# A nanobody on the strands of a prohead protease

The surface covered by this nanobody consisted mostly of β-strands, with a few loops at the rim, on a prohead protease from Eubacteriales. It mixed acidic and polar side chains with exposed aromatic and aliphatic ones.

Target sequence: MATNIKQLLNQVLSSPEIVNLLPNKRVYFLHAEAPEKPYLEYEIIDEFGEAWAENREIATNYYIQVDIFSMGDYTAIENAVKDTMISYGFKRSMSVDLYENDIKLYHKVMRFVITLKNK

Starting nanobody: QVQLQESGGGLVQAGGSLRLSCAASGTISRFDIVGWYRQAPGKEREFVAAITGSGRAYYADSVKGRFTISRDNAKNTVYLQMNSLKPEDTAVYYCAVYVDDWRSESFYEYWGQGTQVTVSS

This is the structural model for those sequences.
């Protein structure tokens, strides 16, 4: 069982349903140095309290970004990320395409939120 | 609603620099993404740069190393520093804000009116 958000994200995003679609068979935290395309990067954008008891935070929101970089159709990867993240309790919040016309590079930004109870 | 106003465009010789500003009427939150796009005459609009609320920046390959995107949250403004300008950078530059309303699972896209950048040889 994952004990924190970084462990959970690594577990979720390293699922076979996702990594088997990637030539490097892995995902990258924050930045990948010269990776083979397509590849994924992920980031924890923010974490902030959702619920408190006795002035202690008892539930925390985690706001996550997953980036897909691909030279071609990324639909299978996008669906695998979405379906896998949702199956672990994440909610999808935003999706933006940052397409670079001159080299045909697709950059898909996906945002997710999960609320986790603290111990 | 967010209203966006670009400024800082103009005419510059090749090799020169310009700094574009995008001022927002509403607050740009840490969840939002701000981007710069450009459109040359007769061409489709293309991505130039984007910056997240955490300050992470993305660039089109054609501008990497020459352009820098930044944000000043106190001024509610995003900047695009453009160095080593080339004639092919000539375009109308637009800023856009992608607002993530994550609690309602909605997001919205707002655009400025654009500012002209002309790079002469």

All structures and binding effects here were model predictions, and experiments might show something different. Residues were numbered sequentially along each chain, not by an antibody scheme. Replacements were always in the nanobody, and residues of the protease are marked "target". Each design was built on the baseline, the best design up to that point, and compared with it.

## CDR1 and CDR2 along the acidic strand

The first design combined R30→G + F31→W + A50→S + S54→A. R30 had formed a salt bridge with target D46, while F31 lay against target F48 and Y63 and hydrogen-bonded through its backbone to target R111. A50 grazed target L98, and S54 hydrogen-bonded to target E43. The design ranked far worse, and no reliable complex was predicted. Lost polar contacts or the larger ring could have been responsible.

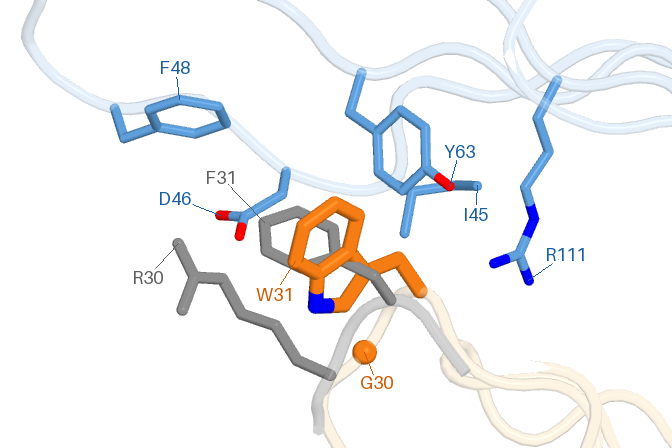
F31→W and R30→G near target D46, F48, Y63 and R111, with old side chains in gray, new ones in orange and target residues in blue. Each close-up shows one of several predicted models, with close polar atoms joined by dashes; the description keeps to bonds found in a majority of the models.

Next came A50→F + T52→D + S54→K + F107→L. T52 had only brushed target Q65 and R111, and F107, in CDR3, rested on target M94. Predicted affinity decreased sharply, with no dependable pose. Possible causes included crowding at position 50 and a new carboxylate beside an already acidic surface.

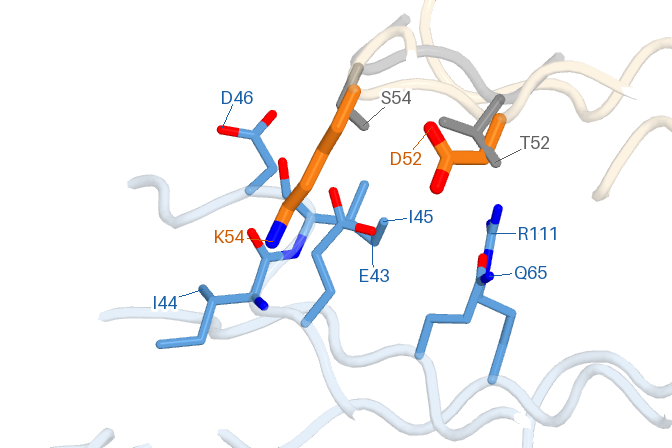
S54→K and T52→D, laid onto the earlier pose, near target E43, D46, Q65 and R111.

## CDR3 and the middle of the sheet

Y98→T replaced a ring that packed against target V96. This replacement alone was expected to hurt greatly, and the model could no longer place the nanobody with confidence. Threonine was probably too short to cover the valine.

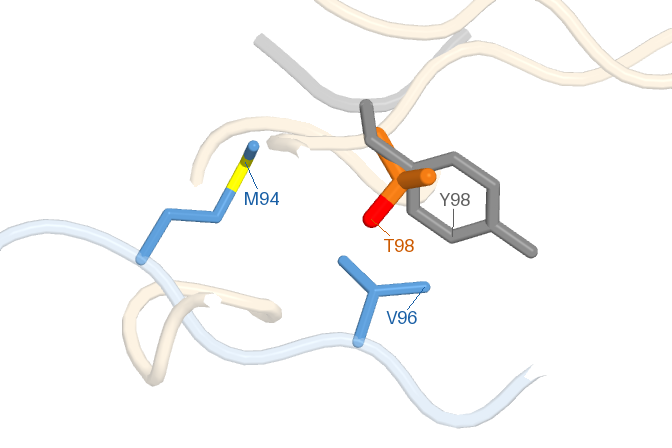
Y98→T, laid onto the earlier pose, beside target M94 and V96.

T52→V + R56→S + D100→G + F107→L included two well-connected positions. R56 had made salt bridges with target E41 and E43 and a hydrogen bond to the backbone of target L30. D100 hydrogen-bonded to target Y63 and S93 and lay against target M94. The design was expected to be a much weaker binder, and its pose was uncertain. Serine and glycine presumably could not reach these partners, although no replacement was isolated.

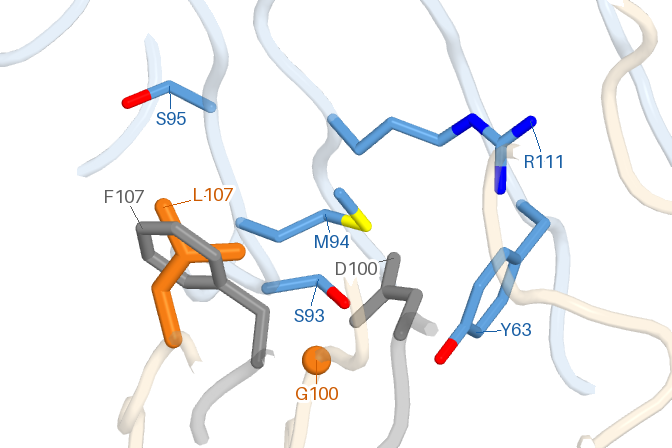
D100→G and F107→L near target Y63, S93, M94 and R111.

R56→A + Y58→F + Y98→N + D100→S also altered Y58, which had hydrogen-bonded to target Q65 and D67 and packed on target D67, F69 and H107. It ranked far below the baseline, without a trustworthy complex. The Y58 hydroxyl, the R56 and D100 charges and the Y98 ring all went at once, so any of them might have mattered.

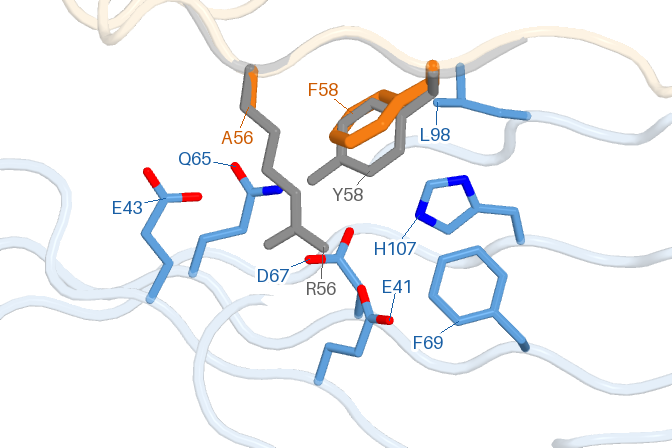
Y58→F and R56→A, laid onto the earlier pose, near target E41, E43, Q65, D67 and F69.

In Y58→M + Y59→W + D100→N + F107→Y, the only newly varied residue was Y59, which had lightly touched target E100. Predicted affinity fell steeply, and no binding mode stood out. Methionine lacked the ring and hydroxyl of Y58, but that was just one possible cause.

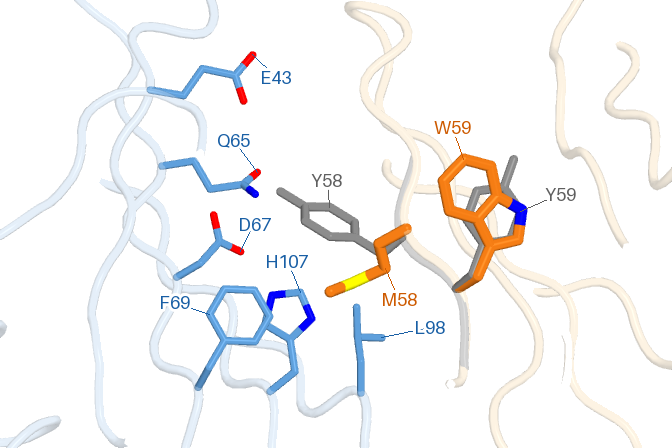
Y58→M and Y59→W, laid onto the earlier pose, near target Q65, D67, F69 and H107.

R30→L + F31→N + S54→R + Y98→R changed the residues facing target D46, F48, E43 and V96, respectively. The set was expected to hurt badly and left the docking unresolved. Arginine might have suited the acidic strand, but two aromatic rings had also been exchanged for polar groups.

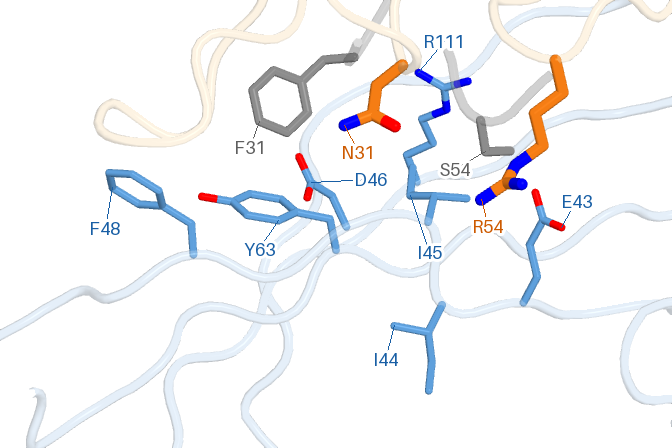
F31→N and S54→R near target E43, D46, F48 and Y63.

D100→N was then made alone, at the aspartate bonded to target Y63 and S93. It ranked far worse, with no credible pose. Asparagine has nearly the same shape, but it is neutral and trades a hydrogen-bond acceptor for a donor. The site therefore seemed to need the carboxylate itself, perhaps partly because target R111 lay nearby.

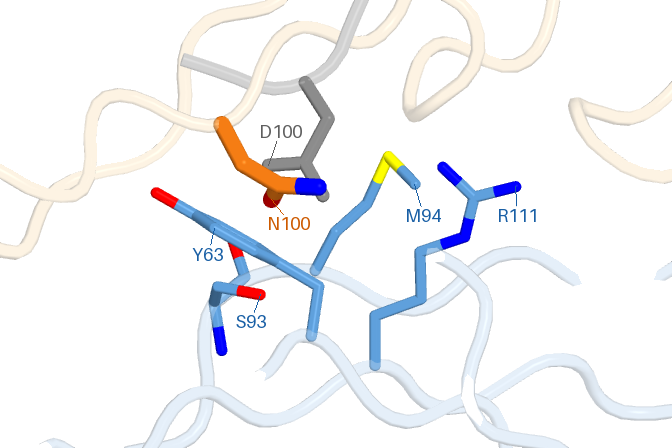
D100→N among target Y63, S93, M94 and R111.

F31→V + Y98→A + W102→F + F107→N made each of these aromatic residues smaller. W102 had packed against target F48, Y63 and V113, adjoining the patch under F31. A much weaker binder was expected, and no firm placement emerged. Too little nonpolar surface probably remained to cover the sheet.

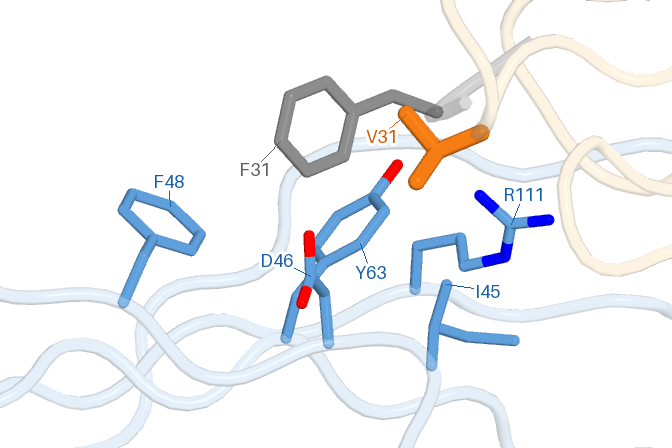
F31→V, laid onto the earlier pose, near target I45, F48 and Y63.

F31→Q + A50→R + Y98→A + E105→K included a charge reversal at E105, which had skimmed target K91, R92 and S93. Predicted affinity decreased greatly, and the complex was poorly defined. Lysine might have been repelled by the basic pair, though the loss of the Y98 ring could have been enough.

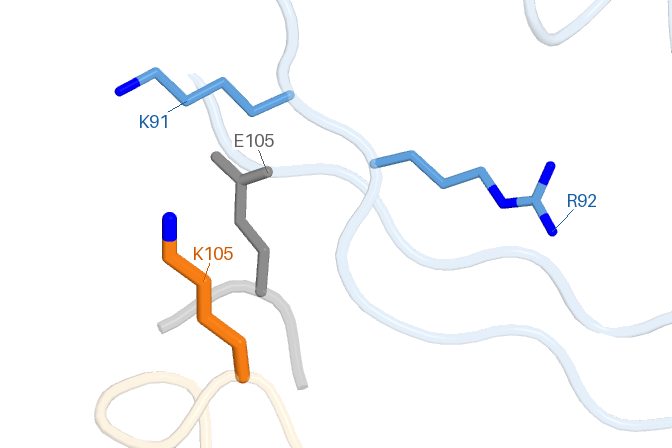
E105→K, laid onto the earlier pose, beside target K91 and R92.

## CDR2 and its neighbors

S54→Y replaced the serine that hydrogen-bonded to target E43. This design ranked better and became the baseline. The tyrosine gave up that bond and packed on target I45, so covering an exposed nonpolar side chain apparently outweighed the lost polar contact.

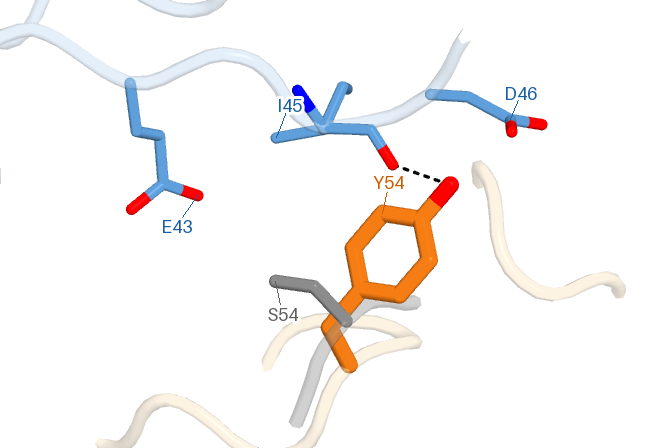
S54→Y near target E43, I45 and D46.

I33→R + Y58→R + Y59→V + D100→E was built on that design. There, I33 packed on target M94 and R111, Y58 contacted target Q65, D67 and H107, and Y59 had no lasting partner. D100 touched target Y63 and M94 and formed a salt bridge with target R111. The combination was expected to hurt severely, and it gave no convincing pose. Arginine at position 33 may have been repelled by target R111, and glutamate may have been too long despite keeping the charge.

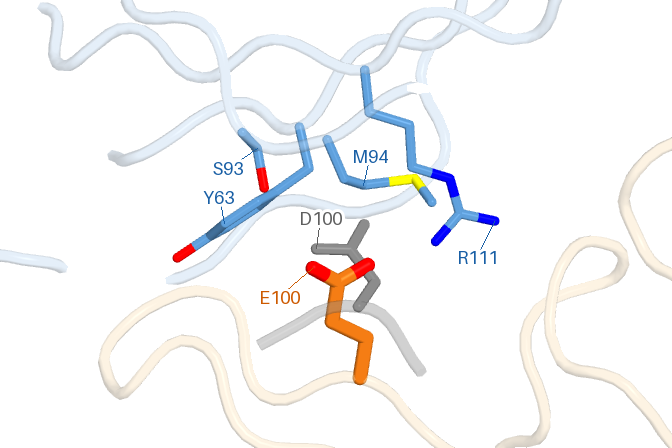
D100→E near target Y63, S93, M94 and R111.

T52→S + Y54→S + S104→R + S106→R removed the tyrosine from target I45. Neither T52 nor S104 had held a steady contact, and S106 only grazed target S93. Predicted affinity increased, and all four replacements were carried forward.

S52 and the backbone of G53 now hydrogen-bonded to target Q65, S54 bonded to target E43 through both side chain and backbone, and F31 reached target I45. Salt bridges were lost from R30 to target D46 and from R56 to target E43 and D67. The smaller residue at position 52 may have let CDR2 settle closer, but no single replacement could be credited. The new arginines gained no contacts, so any role for them went unexplained, although they might have complemented the target's net negative charge.

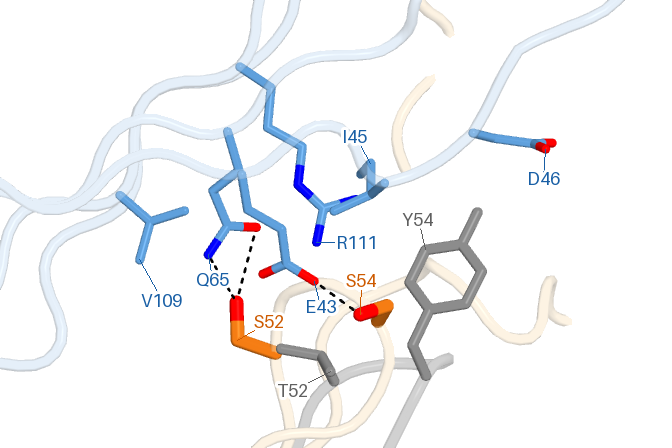
Y54→S and T52→S near target E43, I45 and Q65.

## Packing around target M94 and the flanking loops

F107→L changed a ring that, in this baseline, spanned target M94, S95 and V96. The design ranked far worse. It still had a predicted pose, in which leucine touched only target M94, suggesting that the breadth of the ring mattered as well as its hydrophobicity.

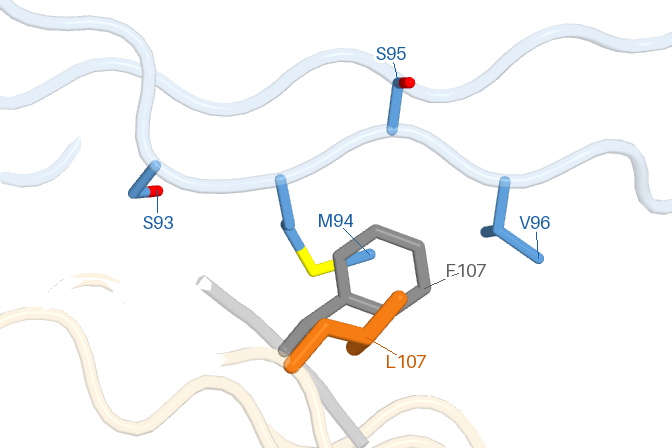
F107→L against target M94, S95 and V96.

Y98→P returned to the tyrosine on target V96. Predicted affinity dropped markedly, and the nanobody had no well-supported position. Like threonine, proline lacked the ring's reach, and it may also have distorted the backbone at the base of CDR3.

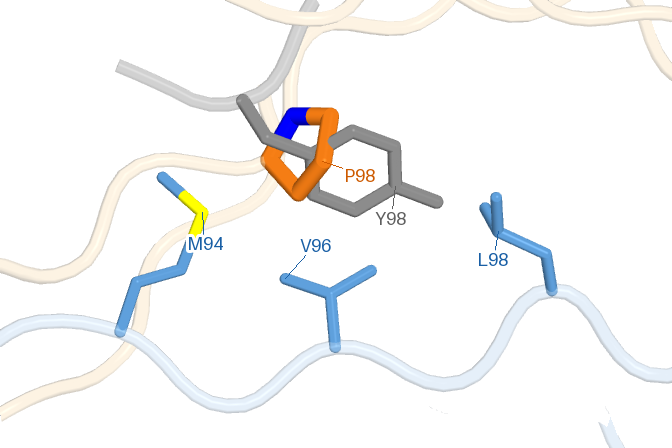
Y98→P, laid onto the earlier pose, near target M94, V96 and L98.

R30→Y + D32→I + S54→K + Y58→D altered two glancing contacts, R30 with target D46 and D32 with target R111. It also replaced S54, bonded to target E43, and Y58, packed on target F69 and H107. The result was expected to be a far weaker binder, with no reliable geometry. Among several possible causes, aspartate at position 58 put a negative charge near target D67.

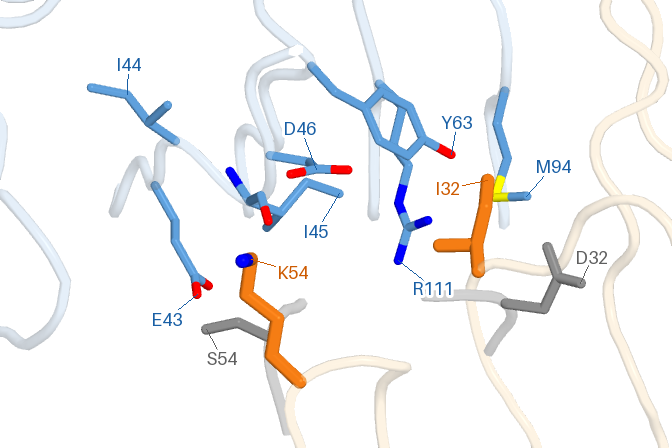
S54→K and D32→I, laid onto the earlier pose, near target E43, D46 and R111.

R30→H + F31→S + V99→A + E105→M removed the ring that lay across target I45, D46 and Y63. V99 had made only faint contact with target M94, while E105 packed on target K91. The design ranked much lower, and its binding mode was unclear. Loss of F31 packing was a plausible reason, but was not tested separately.

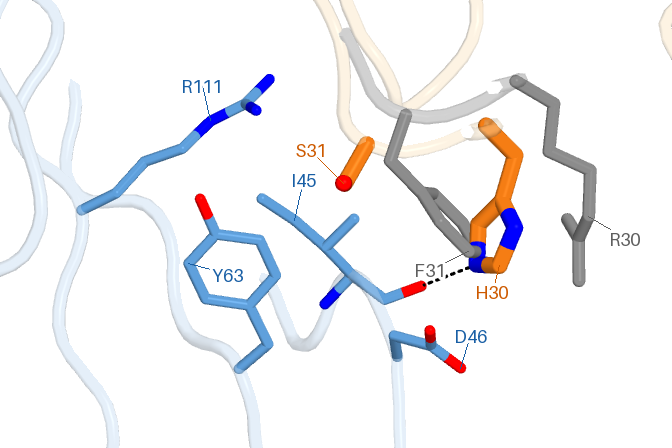
F31→S and R30→H near target I45, D46, Y63 and R111.

E105→G removed just the side chain lying against target K91. It was expected to hurt considerably, and no confident complex formed. So modest a contact did not fully explain the loss. Attraction to the nearby basic residues, or added flexibility in CDR3, may have contributed.

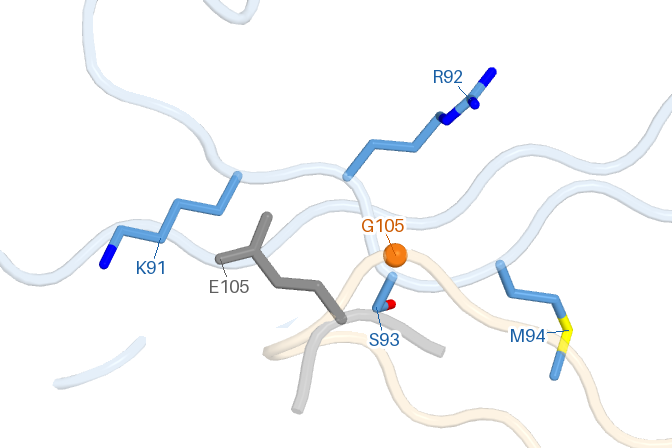
E105→G, laid onto the earlier pose, near target K91, R92 and S93.

## The whole interface

The best design differed from the start by T52→S + S104→R + S106→R, since position 54 had returned to serine. It ranked far better than the starting nanobody, and its interface was predicted with moderate confidence.

Final nanobody: QVQLQESGGGLVQAGGSLRLSCAASGTISRFDIVGWYRQAPGKEREFVAAISGSGRAYYADSVKGRFTISRDNAKNTVYLQMNSLKPEDTAVYYCAVYVDDWRRERFYEYWGQGTQVTVSS

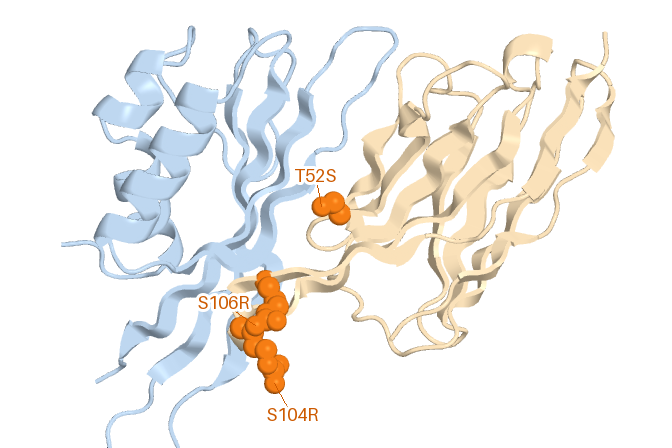
The final complex, with the target in pale blue, the nanobody in pale orange and side chains that differ from the start as orange spheres.

The predictions most clearly favored keeping the CDR3 residues that were tested singly. These were broad aromatic rings at Y98 and F107 over target M94 to V96, aspartate at position 100 against target Y63 and S93, and glutamate at position 105 beside target K91. Smaller side chains at 98 and 107, a neutral amide at 100 and glycine at 105 were all strongly disfavored.

In CDR2, the predictions favored serines at 52 and 54 facing target Q65 and E43, in a design that also carried arginines at 104 and 106. Tyrosine at 54 offered an alternative by covering target I45.

The remaining positions were varied only in groups or not at all, so their support was weaker. The favored model kept nonpolar or aromatic side chains at F31, I33, Y58 and W102, and paired R56 and R103 with target E41 and E50. Overall, the predictions favored broad rings over the sheet and well-matched polar groups between them, and argued against stripping several of these contacts at once.